# Designing a minibinder for a Xanthomonas tetratricopeptide repeat protein

A tryptophan stands out in the binding site of our target, a tetratricopeptide repeat protein from Xanthomonas. It sits on a strand next to a phenylalanine, in a site that also includes a tyrosine-bearing loop and helices rich in charged residues.

Target sequence: MPKELREIRRHVEKRDYQIALDMCDDILSSDPFNDEVLREKSSALVGLGDLKKATQILSDLSDRTNEPADYFDLAGVHIRSSNYPGAISALDALMEVSEREECDYYVSSALFLRAFALIEIGDVGRARSDVVRIPDGMRFWVPGRGLVDVESLRSRSDKRPSFKPS

The starting design is a helical minibinder of 86 residues: RRFRRRFVRTFIRWMLVVVRDFKDFSERLIEVVEEMLESSDIRDDDVDRLIRAIASLRQRDDFDDSDDEARDVMDLFIDLLEEALR

A model of the two together, with the target as the first chain:
Amino acid sequence: MPKELREIRRHVEKRDYQIALDMCDDILSSDPFNDEVLREKSSALVGLGDLKKATQILSDLSDRTNEPADYFDLAGVHIRSSNYPGAISALDALMEVSEREECDYYVSSALFLRAFALIEIGDVGRARSDVVRIPDGMRFWVPGRGLVDVESLRSRSDKRPSFKPS
Amino acid sequence: RRFRRRFVRTFIRWMLVVVRDFKDFSERLIEVVEEMLESSDIRDDDVDRLIRAIASLRQRDDFDDSDDEARDVMDLFIDLLEEALR
């Protein structure tokens, strides 16, 4: 199984997504809750553009594992799908488990992505609360958008709507 | 510790996407990233080797002026990888 997993990972990295998916399905047919294979299957599905199936796999997986990495991946697919409410929900869960397990590795990146998603749905108040916790000068890759800097998030979350004289 | 290794793998996978999008990154760097991701266990020596590969690429003079974003991304990668080793 470690040998097969390495081969699957190699195919995902080389963008041989259908081959990777077929290999994952062969293993899952007799080991349907193999977490590592499910993670690779979701990556292959993202590569093939089947974000709906990838999201379902990652949602079921993260509910079962309750691990920050799985919530992080789920949020990434949600952002790629422009499902910002789904991304926010996954990142809320990430933040909760990170605090409980004292795992700080994802916190800045999760705040970055959550602030981005909150701005996209117009919740600038919550976005501002997240942005003040992001280190100055931080940049991060936002799925489907590219490299974004925290100063852009600050500008977008600090805007007040234009005031109409009435 | 287990969160650190999962985080490192997750972050390096995101790096691979970024590196390939820029096309200007060294094939050597891509090979190092791919080798690390194929491993079932990413060790501190592997992370340190990646940091050195990125730093070496960062120092090259053959980037044109449009590569400022790529340099900023490389600085981000180095900073995050060094923090993960602490």

Each step makes one or two mutations in the best design so far. All structures and outcomes here are computed rather than measured, so real binding may differ.

Step 1. What happens with tryptophan in place of the binder's Phe7 and tyrosine in place of its Ser40? Phe7, in helix 1, rests against target Tyr105 and Tyr106, while Ser40, in a loop, grazes target Arg9. Result: Predicted binding is about the same, and neither mutation is kept. Trp7 holds both tyrosines and adds a hydrogen bond to the backbone of target Tyr105, while Tyr40 makes no lasting contact. A larger ring seems to fit at position 7 without obvious benefit.

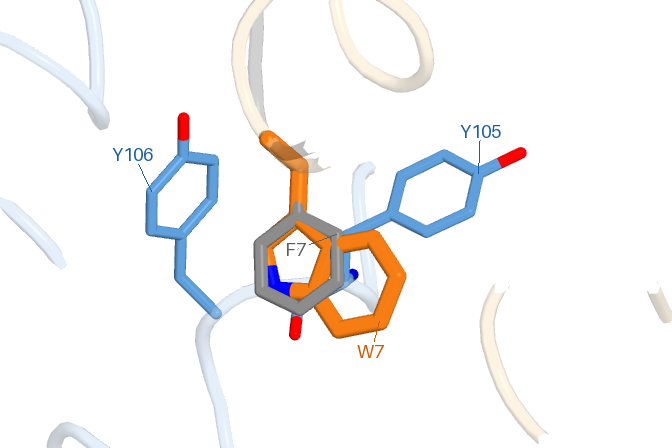
Tryptophan in place of Phe7 near target Tyr105 and Tyr106, with the old side chain gray, the new one orange and target residues blue. Throughout, dashed lines are the polar contacts of just the one model drawn; only those that persist from model to model count as bonds in the text.

Step 2. What does glutamine in place of Leu76 do? This leucine in binder helix 4 lies against target Arg139 and Phe140. Result: The mutation is expected to neither help nor hurt, so leucine stays. Gln76 keeps the contact with Arg139 but loses Phe140, which suggests that touching this ring from position 76 is dispensable.

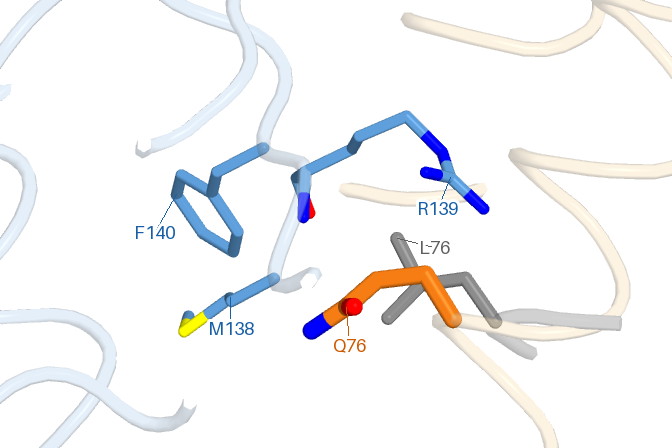
Glutamine in place of Leu76, with target Met138, Arg139 and Phe140.

Step 3. How about glutamine in place of Arg28 and aspartate in place of Ser39? Arg28, in binder helix 2, has no consistent target partner, and the loop residue Ser39 only brushes target Arg9. Result: The pair is predicted to strengthen binding, and both mutations are carried forward. Asp39 forms a salt bridge with target Arg6, and binder Trp14 gains contacts with target Gly76 and Leu113. An acid plausibly suits this arginine-rich target helix, though neither mutation is tested alone.

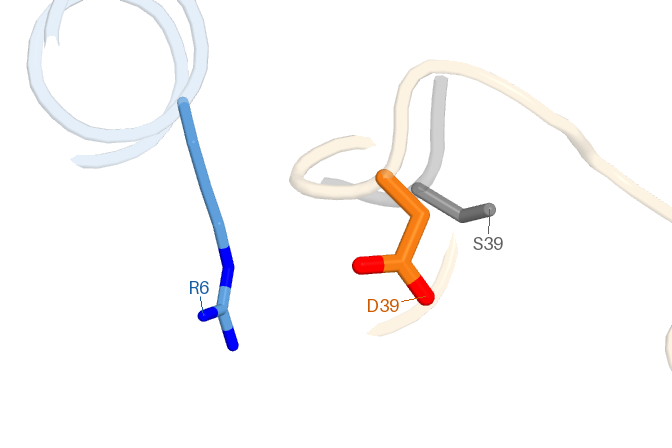
Aspartate in place of Ser39, with target Arg6.

Step 4. What comes of leucine in place of Phe7? The binder's ring lies against target Tyr105 and Tyr106, and the residue shares a backbone hydrogen bond with the latter. Result: This is expected to enhance affinity greatly, and it becomes the best design so far. Leu7 touches target Pro68, Ala69 and Tyr106. Nearby, binder Phe3 trades target Tyr105 for Glu67 and Val97, and binder Arg6 pairs with target Glu36 instead of Glu67 and Asp70. A compact, branched side chain may settle against the target helix better than either aromatic ring.

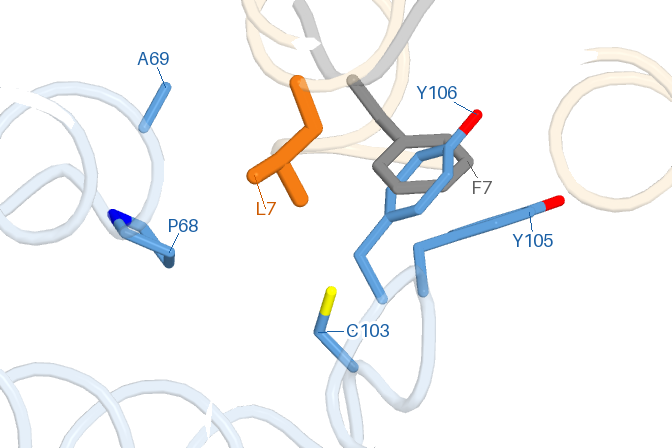
Leucine in place of Phe7, with target Pro68, Ala69, Cys103, Tyr105 and Tyr106.

Step 5. What if valine stands in place of Leu81? This position in binder helix 4 has no regular contact with the target. Result: The mutation is predicted to weaken binding sharply and is dropped. The binder can no longer be placed reliably on the target. Interface contacts don't explain this, but valine is shorter and less suited to helices, so it may disturb the binder's own fold.

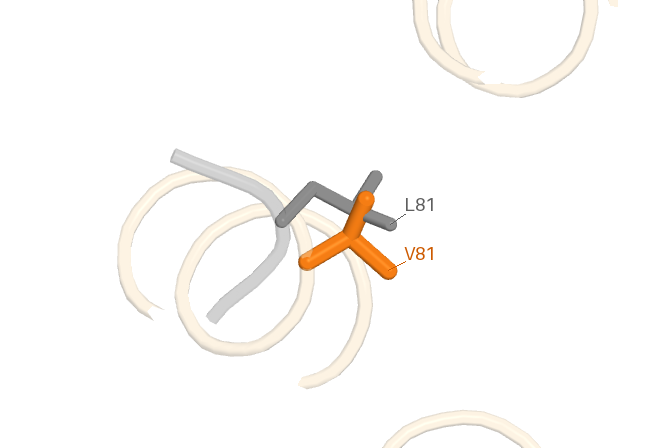
Valine in place of the binder's Leu81, with no target residue close enough to draw.

Step 6. How does the design fare with arginine in place of Phe3 and glutamate in place of Arg71? Phe3, in binder helix 1, nestles among target Glu67, Pro68, Val97, Glu101 and Cys103. Arg71, in binder helix 4, has no stable partner on the target. Result: The variant is expected to be a much weaker binder and is set aside. No dependable bound arrangement emerges. Losing the ring's packing is a likely cause, though this step cannot separate the mutations.

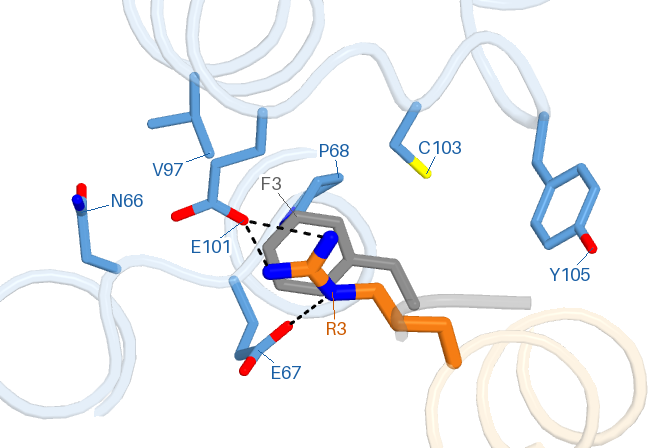
Arginine in place of Phe3, with target residues including Pro68, Val97, Glu101 and Cys103.

Step 7. What is the effect of phenylalanine in place of Glu38? From binder helix 2, the glutamate touches target Arg6 and forms a salt bridge with target Arg10, while lying near the like-charged target Glu13. Result: The swap is expected to hurt badly, so glutamate remains. The binder's position becomes uncertain. A neutral ring cannot make the salt bridge, which probably matters more than any relief from repulsion.

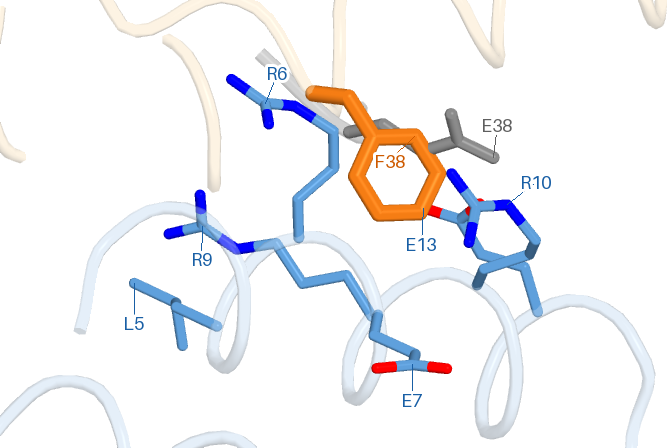
Phenylalanine in place of Glu38, overlaid on the earlier design's pose, with target residues including Arg6, Arg10 and Glu13.

Step 8. What about alanine in place of Val18 and leucine in place of Ser40? Val18, in binder helix 1, leans on target Trp141, and the loop residue Ser40 just reaches target Arg9. Result: Together they are expected to reduce affinity substantially, and both are discarded. Ala18 still touches Trp141, Leu40 finds no lasting partner, and binder Phe3 slips off target Glu67 and Pro68. Since tyrosine at position 40 appears tolerated in step 1, thinner coverage of the tryptophan is a reasonable but unproven explanation.

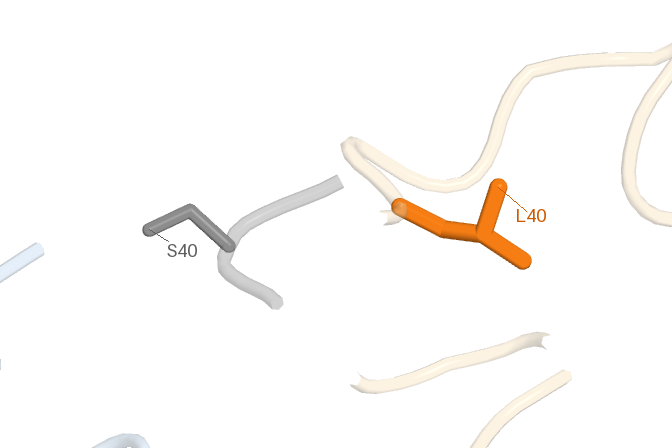
Leucine in place of Ser40, with the old binder overlaid on the new pose and no target residue close enough to draw.

Step 9. What changes with glutamine in place of Val17? This valine in binder helix 1 makes only glancing contact with target Arg15. Result: Expected affinity hardly moves, and valine is retained. Gln17 skims target Glu13, Arg15 and Tyr17, so the position seems peripheral enough to accept either side chain.

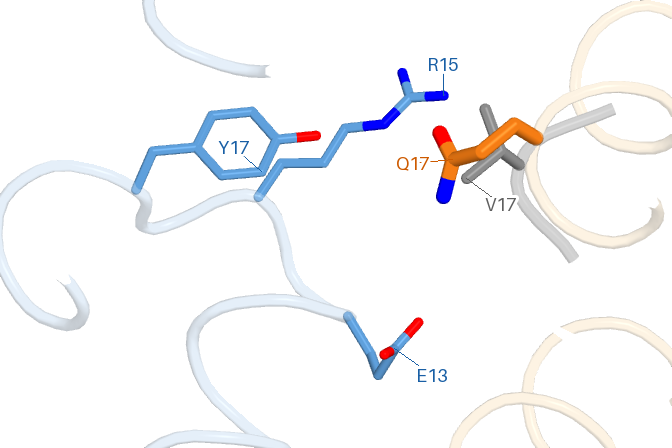
Glutamine in place of Val17, with target Glu13, Arg15 and Tyr17.

Step 10. What follows from alanine in place of Arg4 and leucine in place of Arg6, both in binder helix 1? Arg4 lies along target Tyr105. Arg6 forms a salt bridge with target Glu36 and touches target Ala69 and the like-charged Arg39. Result: These mutations are predicted to weaken binding severely and are not kept. The modelled complex is too uncertain to show new contacts. Removing positive charge near an acidic part of the target may be responsible, but each mutation's share is unknown.

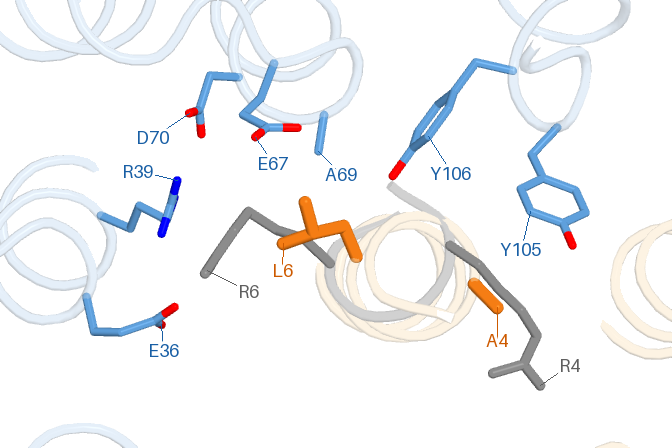
Alanine in place of Arg4 and leucine in place of Arg6, with target residues including Glu36, Arg39, Ala69 and Tyr105.

Step 11. What does arginine in place of Phe3 do alone? The binder's ring occupies the patch around target Pro68, Val97 and Cys103. Result: A much weaker binder is expected, and phenylalanine stays. Arg3 forms a salt bridge with target Glu101 and touches Cys103 and Tyr105, but leaves Glu67, Pro68 and Val97. Binder Leu7 also loses target Pro68 and Ala69. The new charge pair apparently cannot make up for the lost hydrophobic packing.

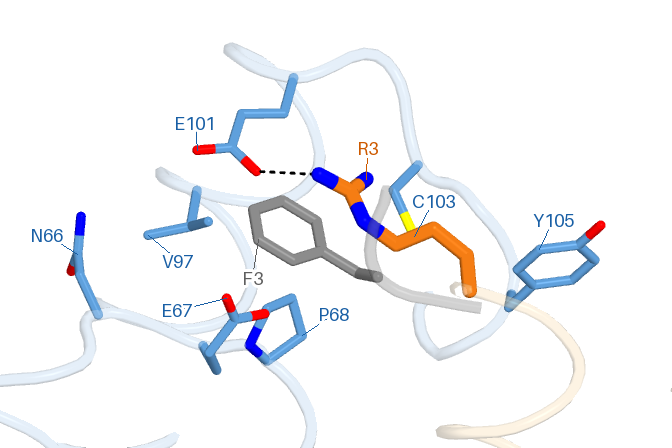
Arginine in place of Phe3, with target residues including Val97, Glu101, Cys103 and Tyr105.

Step 12. How does arginine in place of Phe3 combine with valine in place of Leu81? Binder Phe3 covers the patch around target Pro68, while binder Leu81 has no persistent target contact. Result: The combination is expected to hurt considerably and is dropped. It yields no trustworthy placement on the target. Each mutation is predicted to be damaging alone, and neither appears to offset the other.

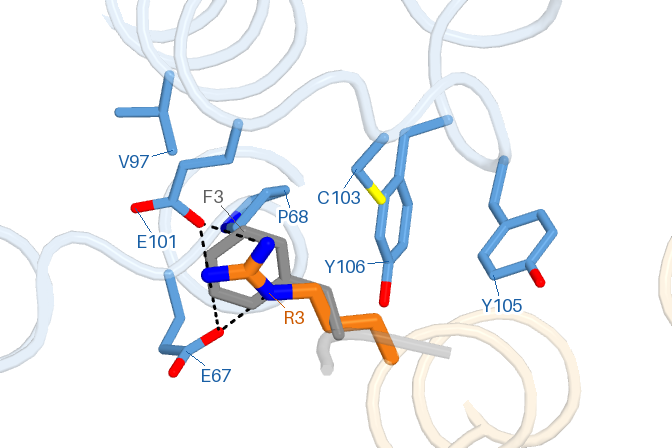
Arginine in place of Phe3, with target residues including Pro68, Val97, Tyr105 and Tyr106.

Step 13. What happens with leucine in place of both Arg4 and Asp67? Arg4, in binder helix 1, rests on target Tyr105, and Asp67, in a binder loop, has no consistent target partner. Result: The pair is expected to reduce affinity steeply, so neither is adopted. The binder shifts, and its Leu7 loses target Pro68. Leu4 only grazes Tyr105, and Leu67 makes no lasting contact. Either mutation could lie behind the shift.

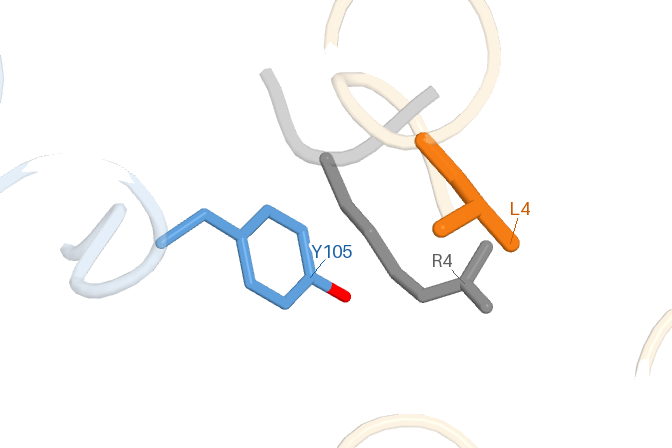
Leucine in place of Arg4, with target Tyr105.

Step 14. And leucine in place of Asp67 by itself? The aspartate sits in a binder loop without engaging the target in any sustained way. Result: It is predicted to weaken binding greatly, and aspartate is kept. No reliable complex emerges. Contacts offer no explanation, though aspartate may help shape the loop. This mutation could account for step 13, which leaves the role of binder Arg4 unsettled.

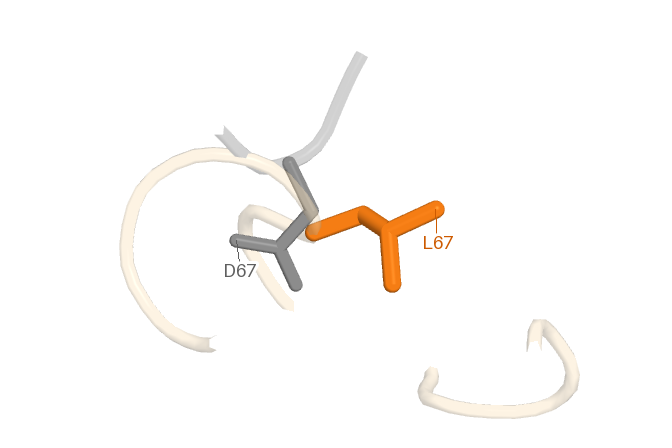
Leucine in place of the binder's Asp67, with no target residue close enough to draw.

Step 15. What does proline in place of Asp61 bring? This binder loop residue also lacks a regular target contact. Result: Predicted binding is essentially unchanged, and the mutation is not carried forward. Pro61 gains no target partner, and the loop seems able to accommodate its rigid backbone.

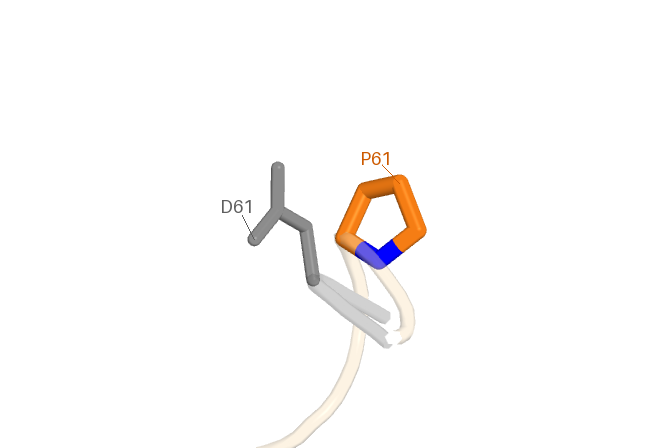
Proline in place of the binder's Asp61, with no target residue close enough to draw.

The best design overall comes from step 4, with leucine in place of Phe7, glutamine in place of Arg28 and aspartate in place of Ser39. It is expected to be a much stronger binder than the starting design, and its interface is predicted with confidence.

Final sequence: RRFRRRLVRTFIRWMLVVVRDFKDFSEQLIEVVEEMLEDSDIRDDDVDRLIRAIASLRQRDDFDDSDDEARDVMDLFIDLLEEALR

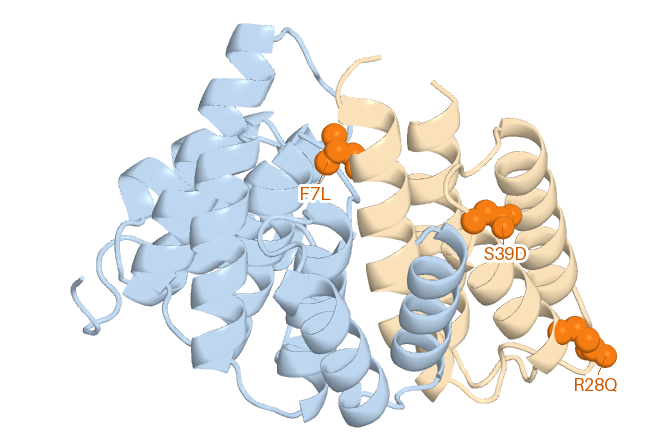
The whole final complex, with the target pale blue, the binder pale orange and the side chains of binder Leu7, Gln28 and Asp39 as orange spheres.

So what does this target want? The predictions favor a hydrophobic face on binder helix 1, with phenylalanine at position 3 against target Pro68 and Val97, and leucine rather than an aromatic ring at position 7. In the final model, binder Phe11 and Trp14 extend that face over target Phe72 and Phe140, although neither is varied here. Binder Val18, Phe22 and Val73 gather around the target's distinctive Trp141.

Around this core, the predictions favor complementary charges: acids at binder positions 38 and 39 for target Arg10 and Arg6, and arginine at binder position 6 for target Glu36. Of these, only position 38 is tested alone.

The predictions argue against arginine at binder position 3, an aromatic ring at 38 and, less certainly, a smaller side chain at 18. They also favor keeping binder Leu81 and Asp67, which may support the shape that the target recognizes despite having no lasting contact with it.